The target is a YdhG-like domain-containing protein. Its binding site is a patch of beta strands and neighboring loops with a mix of aromatic, polar and charged side chains.

Target sequence: MAPVAKKTAKAKTTAKKAASKAAGTSESGKSASQLIDARIRELNGWRGETLSRMRELILEADPEIVEEWKWSNPVWSRNGIICTGESYKSHVKLTFARGASVPDPSKLFNSSLEGNMRRAIDIKEGEQVDARAFKTLIKAAVARNSSKS

Starting binder, a 72-residue helical minibinder: NPPLTPGEAERKRKTNERLYREHRAKKTEIVRRGKEAAARAGSDPAAARLADELDDEEERESDSFRAANFAN

Backbone model:
């Protein structure tokens, strides 16, 4: 068991398909918020700091936003997906599922601009997204989801 | 919007599982090729360019998955 108890075996044991379906919990048994915490620590550098700051602003903009873990990434939802948080080699990307229909007067969307529904914000090392503008954008996305019903 | 029947919900769930499985397979192969190119990049400028192209391809694949998955 010692050689098999390396990182991979432990994760597989907790993530059996039948158990995760029955329990309704994540593969590791951790909450979505705990998995987001772990991803931020795993990234460790400027990408982790950026993801952590953007997470904080999302939750400040609307405390009723729920954290989820989908497709191995952070997801923030209220009445459907507001945005996802992915990290790539050179940037952190926040993808807004309905971004095309969300007012963006500060022009924060800078990626996925040709998408039918989605828009995104790519954040490179050293870039700062204006906190007030971003929280306004989040509130607009929440409002867009609410008007769909 | 009326709630899905049990049959409709099961078919949607299976479709989304298949889409994610296919996405993971494509991403795994793109990442594998990227690591191979990156290992040669220090001595081969063409490998360096390929590694950069595969990083972009990984992101495009993830975007395509989100486009298909968010449509559900």
């Amino acid at each position: 068991m010692a050689p098999v108890a390396k990182k991979t075996a432990k994760a597989k044991t907790t993530a059996k398909k039948a158990a995760s379906k029955a329990a309704g919990t994540s593969e590791s048994g951790k909450s979505a918020s705990q998995l987001i915490d772990a991803r931020i620590r795993e990234l460790n550098g400027w990408r982790g700091e950026t993801l952590s700051r953007m997470r904080e602003l999302i939750l400040e903009a609307d405390p009723e936003i729920v954290e989820e873990w989908k497709w191995s990434n952070p997801v923030w939802s209220r009445n459907g997906i507001i945005c996802t948080g992915e990290s790539y080699k050179s940037h952190v990307k926040l993808t807004f599922a309905r971004g095309a229909s969300v007012p963006d007067p500060s022009k924060l969307f800078n990626s996925s601009l040709e998408g039918n529904m989605r828009r995104a914000i790519d954040i490179k090392e050293g870039e700062q997204v204006d906190a007030r503008a971003f929280k306004t954008l989040i509130k607009a996305a929440v409002a867009r989801n609410s008007s769909k019903s | 919007n009326p709630p899905l029947t049990p049959g409709e919900a099961e078919r949607k769930r299976k479709t989304n599982e298949r889409l994610y499985r296919e996405h993971r397979a494509k991403k795994t192969e793109i990442v594998r090729r990227g690591k191979e190119a990156a290992a040669r990049a220090g001595s081969d400028p063409a490998a360096a360019r390929l590694a950069d192209e595969l990083d972009d391809e990984e992101e495009r694949e993830s975007d395509s998955f989100r486009a298909a998955n968010f449509a559900n």

The target's strands supply Glu86, Tyr88, His91, Lys93 and Thr95, and its loops add Trp71, Lys89, Ser112 and Arg118. Below, residues numbered 70 or lower belong to the binder and the rest to the target. All structures here are modeled, so read every binding effect as a prediction, not a measurement. Each mutant is built on, and compared with, the best binder so far: the working design.

## Mutant 1: F65Y

Binder Phe65, on helix 2, rests against target Trp71. F65Y is predicted to make the binder bind far worse. No reliable complex emerges, so the cause is uncertain, but the added hydroxyl may be hard to accommodate beside the indole ring.

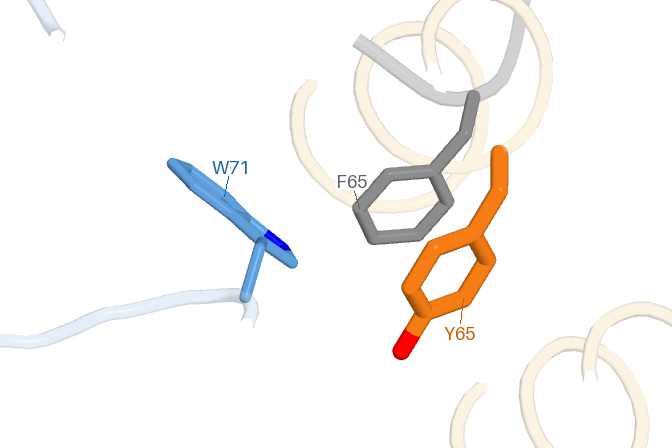
F65Y beside target Trp71, with the old side chain gray, the new one orange and the target blue. Dashes in these pictures mark polar contacts in a single prediction; the text follows the consensus of the predictions, so the two can differ.

## Mutant 2: E59V

Binder Glu59 lies against target Tyr88, hydrogen-bonds to His91 and forms a salt bridge with Lys93, though it also sits near the acidic Asp122. On its own, E59V appears to strongly disfavor binding in the model. The binder finds no convincing placement, plausibly because a short, nonpolar valine can replace neither polar interaction.

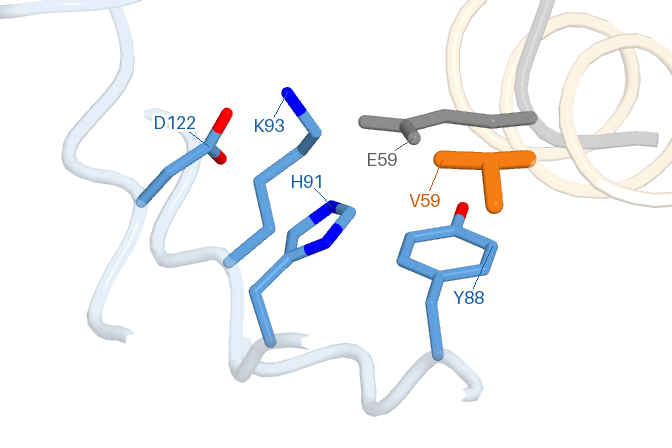
E59V laid onto the earlier pose, with target Tyr88, His91, Lys93 and Asp122.

## Mutant 3: S62G+D63L

On helix 2, Ser62 grazes target Glu86 and Tyr88, while Asp63 just reaches Lys93, Ser112 and Arg118. If tested, S62G+D63L is expected to finish far behind the working design. Its docking is unresolved. Glycine may loosen the helix and leucine may suit these polar neighbors poorly, but the effects cannot be separated.

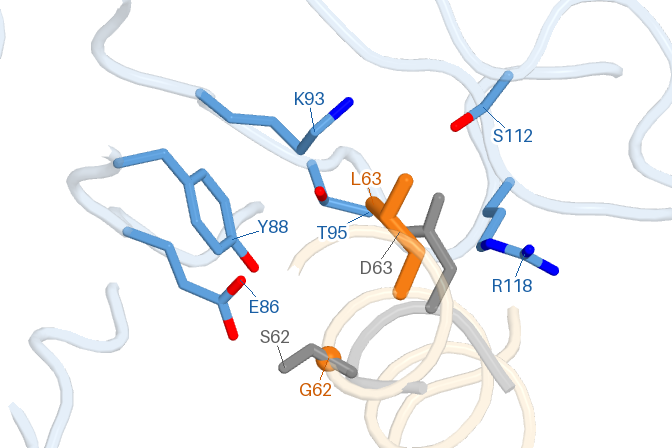
S62G+D63L laid onto the earlier pose, with target Glu86, Tyr88, Lys93, Ser112 and Arg118.

## Mutant 4: S62R

This substitution changes only binder Ser62, the small residue skimming target Glu86 and Tyr88. Evaluated computationally, S62R hurts binding badly. Arginine could in principle pair with Glu86, yet no dependable binding mode appears. There may be too little room for it.

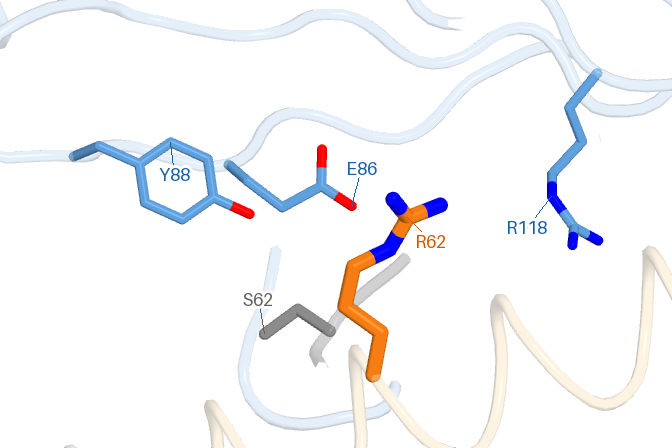
S62R near target Glu86, Tyr88 and Arg118.

## Mutant 5: D63G+F65V

Binder Asp63 brushes target Lys93, Ser112 and Arg118, and Phe65 leans on Trp71. The D63G+F65V change sharply hurts predicted binding, leaving no trustworthy contacts to inspect. Both new residues are relatively poor helix formers, and valine offers Trp71 less surface, so either could contribute.

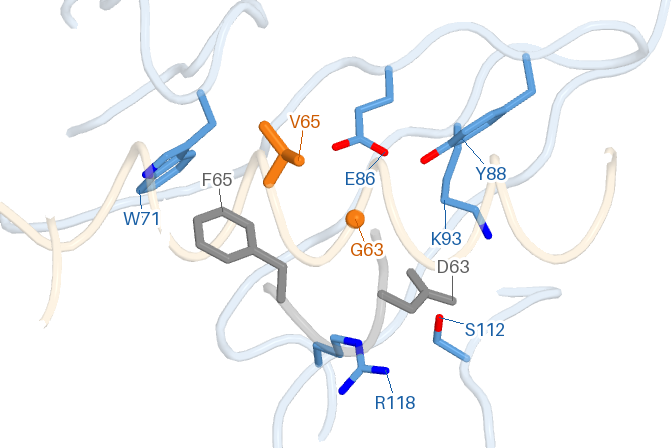
D63G+F65V laid onto the earlier pose, with target Trp71, Lys93, Ser112 and Arg118.

## Mutant 6: D63Y+F65G

The same binder residues change: Asp63 at the fringe of the target's polar patch, and Phe65 against Trp71. After D63Y+F65G, the binder is predicted to bind much more loosely. The model cannot settle on a complex. Glycine strips away the ring that meets Trp71 and tyrosine may crowd the polar patch, though neither is tested alone.

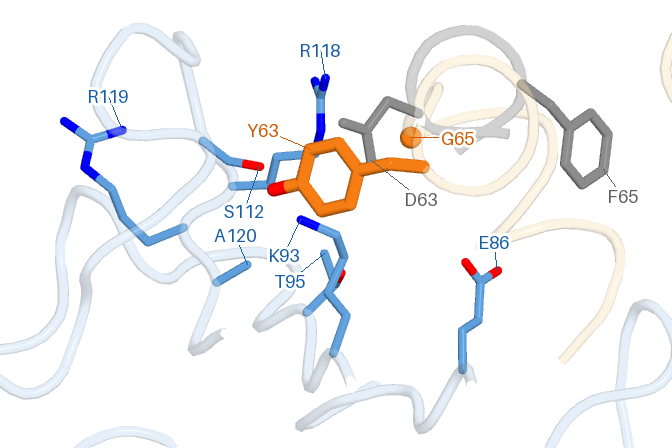
D63Y+F65G laid onto the earlier pose, with target Glu86, Lys93, Thr95, Ser112 and Arg118.

## Mutant 7: Y20E

Binder Tyr20 meets target Trp71 from helix 1. Y20E makes the binder bind far better in the prediction, and this becomes the working design.

Glu20 still lies against Trp71. Elsewhere, binder Lys27 gains a hydrogen bond to the Trp71 backbone, Asp52 reaches target Lys89, and Asp55 meets Tyr88 while giving up its salt bridge with Lys89. Changes this widespread suggest that replacing the bulky ring lets both helices seat better.

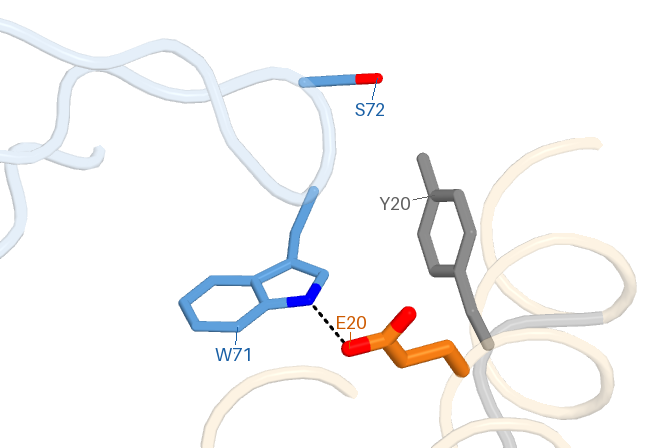
Y20E beside target Trp71 and Ser72.

## Mutant 8: D55G+E59L

Binder Asp55 now contacts target Tyr88 and Lys89 and hydrogen-bonds to the Lys89 backbone, while Glu59 engages Tyr88, His91 and Lys93. In a test, D55G+E59L would be expected to trail the working design by a wide margin. No credible bound arrangement remains, perhaps because neighboring helical turns lose their polar anchors together.

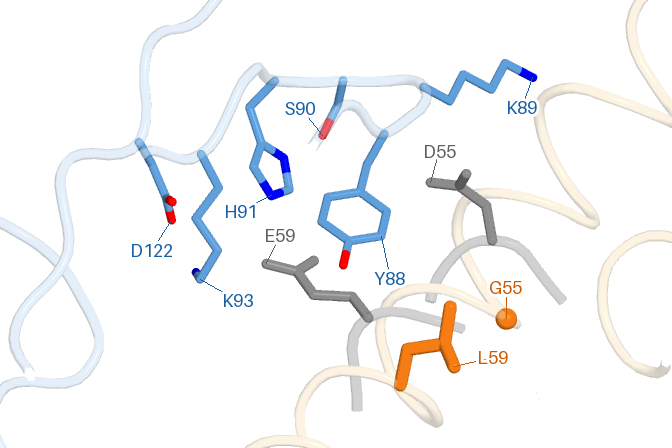
D55G+E59L laid onto the earlier pose, with target Tyr88, Lys89, His91 and Lys93.

## Mutant 9: D55N

Here binder Asp55, against target Tyr88 and Lys89, becomes its neutral amide counterpart. Taken alone, D55N appears to disfavor modeled binding. Asn55 keeps the Lys89 contact and backbone hydrogen bond but loses Tyr88. Since the shapes are so similar, the negative charge may help position this turn near the lysine, even without a direct salt bridge.

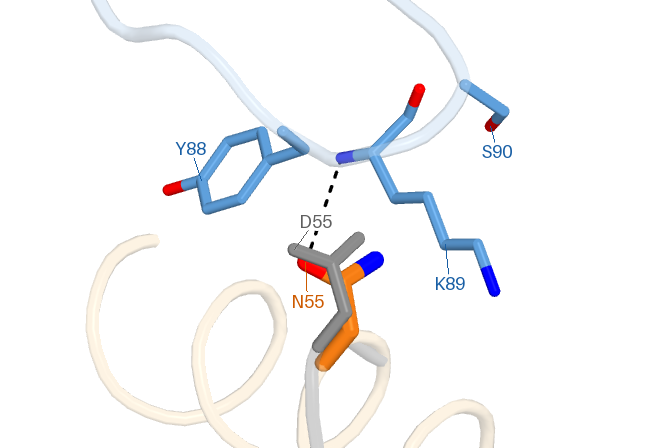
D55N with target Tyr88, Lys89 and Ser90.

## Mutant 10: E20A

Binder Glu20 lies along target Trp71. When computed, E20A hurts binding severely. Ala20 makes no lasting target contact, and binder Arg66 ends up near the like-charged target Arg118. Merely removing tyrosine's bulk therefore seems insufficient to explain Y20E: glutamate's reach or polarity probably matters too.

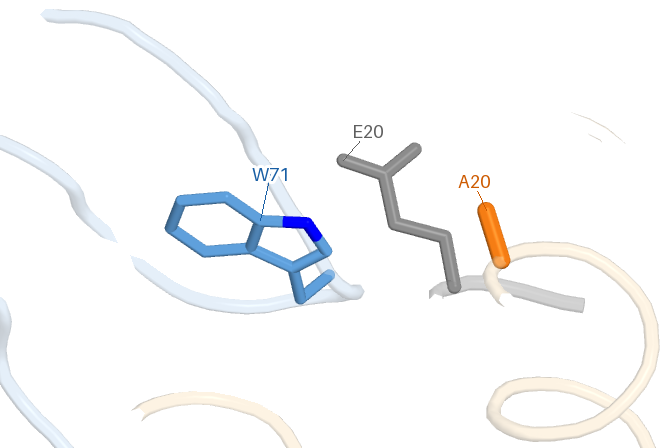
E20A beside target Trp71.

## Mutant 11: D55I

Binder Asp55, which hydrogen-bonds to the target's Lys89 backbone, gives way to a branched hydrocarbon. The D55I change is predicted to hurt binding greatly, and the binder's position becomes uncertain. Isoleucine's side chain cannot make that hydrogen bond, which may explain why it costs more than asparagine.

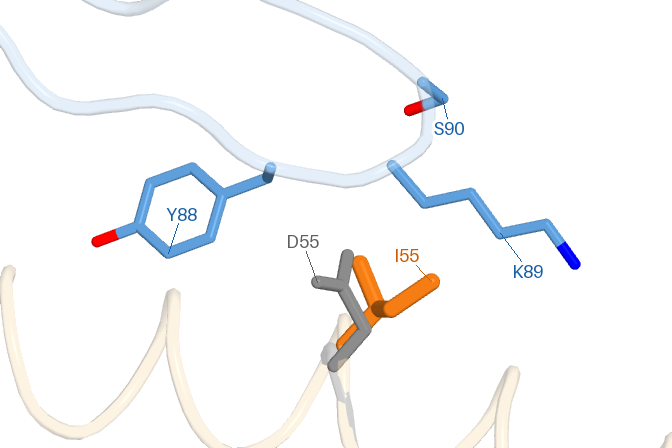
D55I laid onto the earlier pose, with target Tyr88, Lys89 and Ser90.

## Mutant 12: R24M

Binder Arg24, on helix 1, has no consistent contact with the target. After R24M, the binder is predicted to bind tighter, so the substitution joins Y20E in the working design. Met24 settles against target Trp71. Its flexible, nonpolar side chain probably fits the indole surface better than a charged arginine that prefers water.

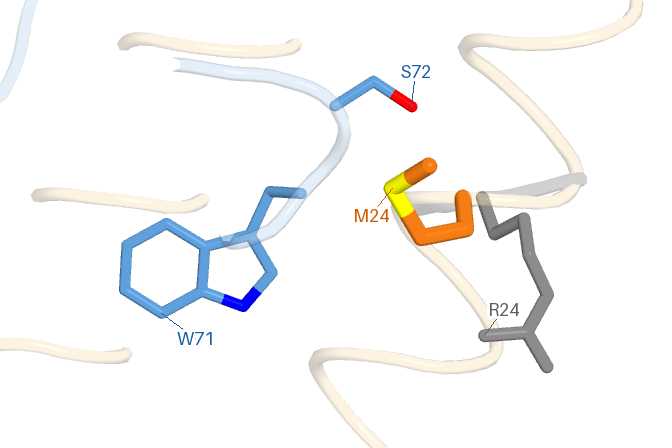
R24M beside target Trp71 and Ser72.

## Mutant 13: D52A+A67P

Binder Asp52 now forms a salt bridge with target Lys89, and Ala67 lightly touches Arg118. The prediction is that D52A+A67P makes the binder bind worse.

Ala52 loses hold of the target, while Pro67 only grazes Trp71 and Arg118. Binder Phe65 gains a backbone hydrogen bond to Arg118 and Phe70 meets Thr84, but Glu20 leaves Trp71. Binder Asp63 also loses its bonds to Ser112 and Arg118 and approaches the acidic Glu86. Proline distorting helix 2 could explain this rearrangement, although the pair does not isolate it.

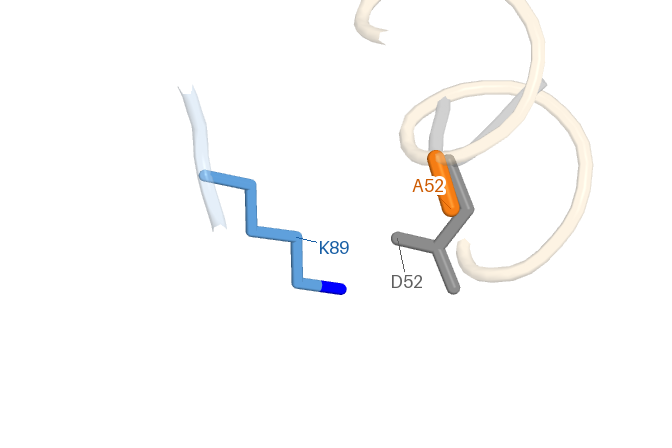
The D52A substitution beside target Lys89.

## Mutant 14: R66L+N69Y

Binder Arg66 forms a salt bridge with target Glu86 and contacts Thr95, while Asn69 now only skims Trp71. Taken together, R66L+N69Y appears to favor binding in the model, and both substitutions enter the working design.

Leu66 contacts Trp71 and Thr95, and Tyr69 lies against Trp71. Binder Ser62 picks up a hydrogen bond to Glu86, Phe70 shifts from Trp71 to Ile81, and Glu59 loses some close contact with Lys93 but keeps the salt bridge. Better burial of the tryptophan may outweigh the lost Arg66 charge pair, though neither substitution can take sole credit.

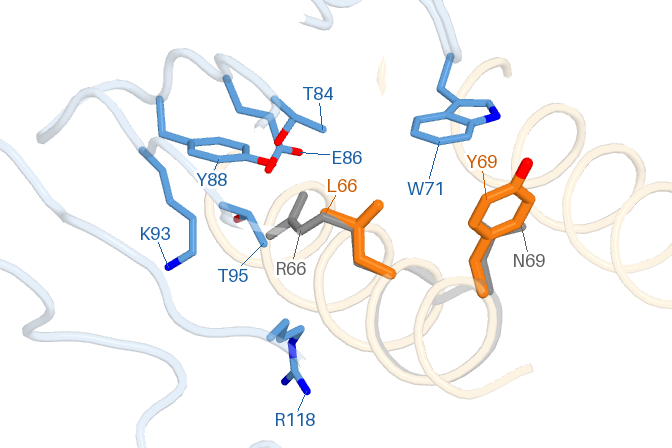
R66L+N69Y with target Trp71, Glu86, Thr95 and Arg118.

## Mutant 15: D52G

Binder Asp52 still sits against target Lys89 and pairs with its charge. If tested, D52G is expected to come out about level with the working design, which stays unchanged. Gly52 has no persistent target contact, so that salt bridge seems dispensable. This also points toward the proline in mutant 13, without proving it.

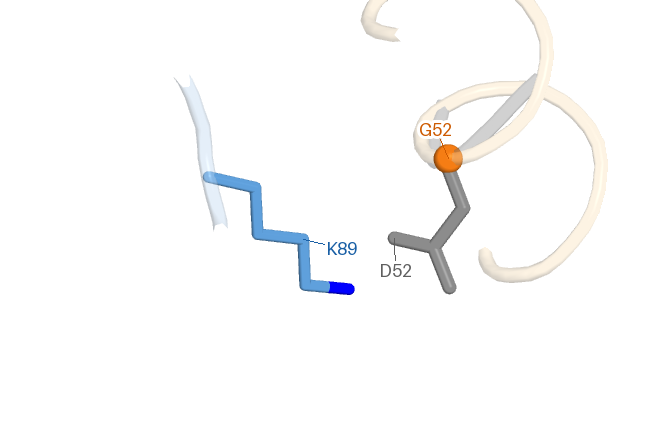
D52G beside target Lys89.

## Mutant 16: F70I

Binder Phe70, at the end of helix 2, contacts target Ile81 and Ala97. In the calculation, F70I neither clearly helps nor hurts binding, and it is not kept. Ile70 retains Ala97 and trades Ile81 for Met117, apparently exchanging one hydrophobic contact for a comparable one.

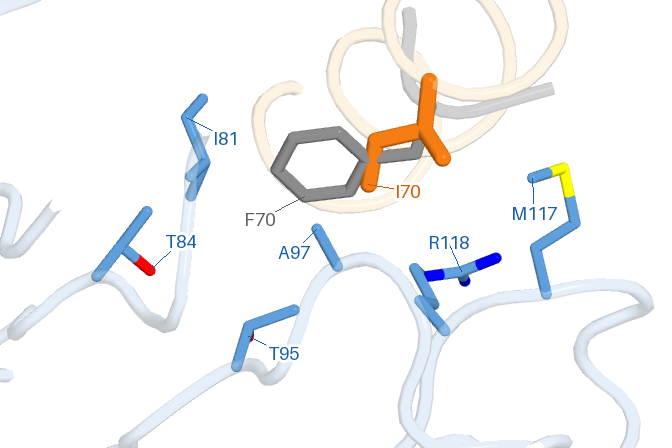
F70I with target Ile81, Ala97 and Met117.

## Mutant 17: D52Q+D63Q

Binder Asp52 pairs with target Lys89, while Asp63 hydrogen-bonds to Ser112 and forms a salt bridge with Arg118. The D52Q+D63Q change is roughly neutral for predicted binding and is not carried forward.

Gln52 still touches Lys89. Gln63 hydrogen-bonds to Glu86, Thr95, Ser112 and Arg118, and both it and binder Glu59 lie against Lys93. These gains may simply offset the lost salt bridges and the loss of binder Ser62's bond to Glu86.

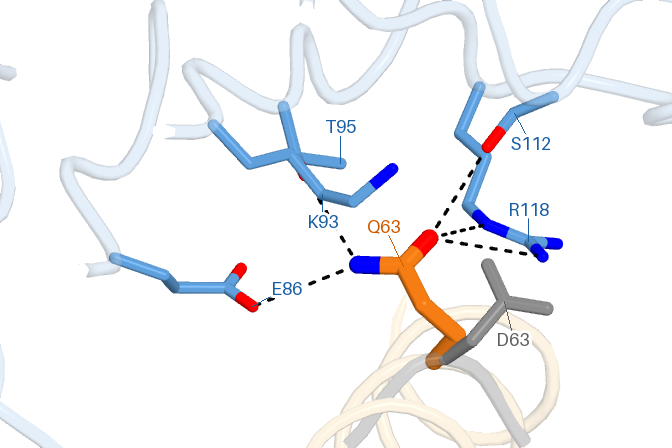
The D63Q substitution among target Glu86, Lys93, Thr95, Ser112 and Arg118.

## Mutant 18: E36Q+E58R

Binder Glu36, on helix 1, has no regular target partner, whereas Glu58 rests on target Tyr88. After E36Q+E58R, the binder is expected to bind about as before, so neither is adopted. Gln36 remains unengaged. Arg58 keeps the Tyr88 contact and adds a hydrogen bond to the target's Ser87 backbone, which may do little more than replace one to water.

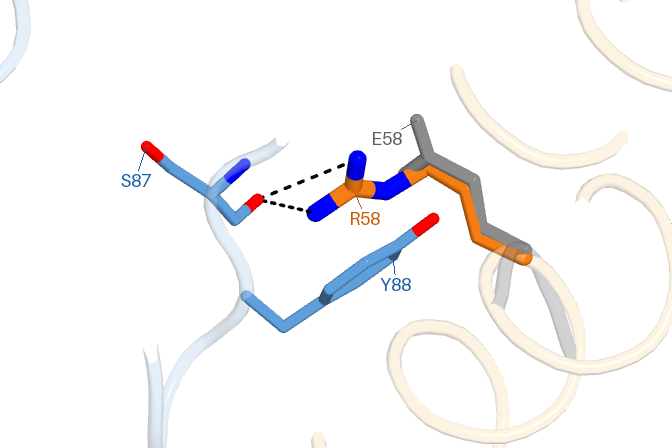
The E58R substitution beside target Ser87 and Tyr88.

## What this target wants

The best design carries Y20E+R24M+R66L+N69Y. It is predicted to bind far better than the start, with a confidently modeled interface.

Final sequence: NPPLTPGEAERKRKTNERLEREHMAKKTEIVRRGKEAAARAGSDPAAARLADELDDEEERESDSFLAAYFAN

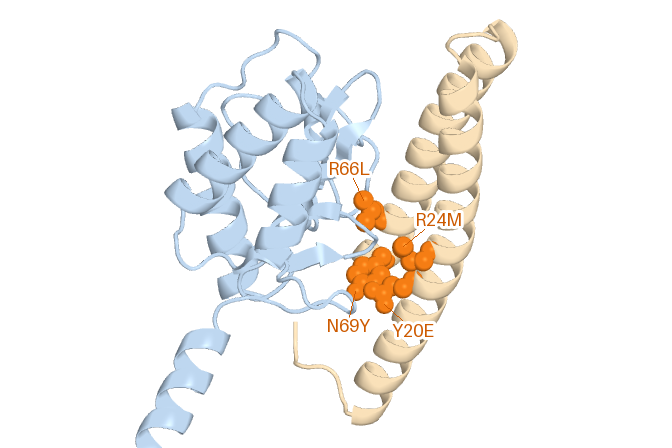
The final complex, with the target pale blue, the binder pale orange and side chains that differ from the start as orange spheres.

The predictions favor surrounding target Trp71 from both helices. Binder Met24, Phe65, Leu66 and Tyr69 provide nonpolar or aromatic surface, joined by His23, while Glu20 and Lys27 add hydrogen bonds. Position 20 does much better with glutamate than with tyrosine or alanine, and position 65 does poorly even with a change to tyrosine.

Along helix 2, they favor acidic anchors: Asp55 at target Tyr88 and the Lys89 backbone, and Glu59 at His91 and Lys93. A small serine suits position 62, and position 63 accommodates polar aspartate or glutamine. There is more freedom at 52 and apparently at 58, and 70 accepts either phenylalanine or isoleucine.

The predictions argue against hydrophobic replacements for the acidic anchors and against a bulky arginine at 62. Glycine or proline in the stretch from 55 to 67 also looks best avoided, although that evidence comes only from paired substitutions.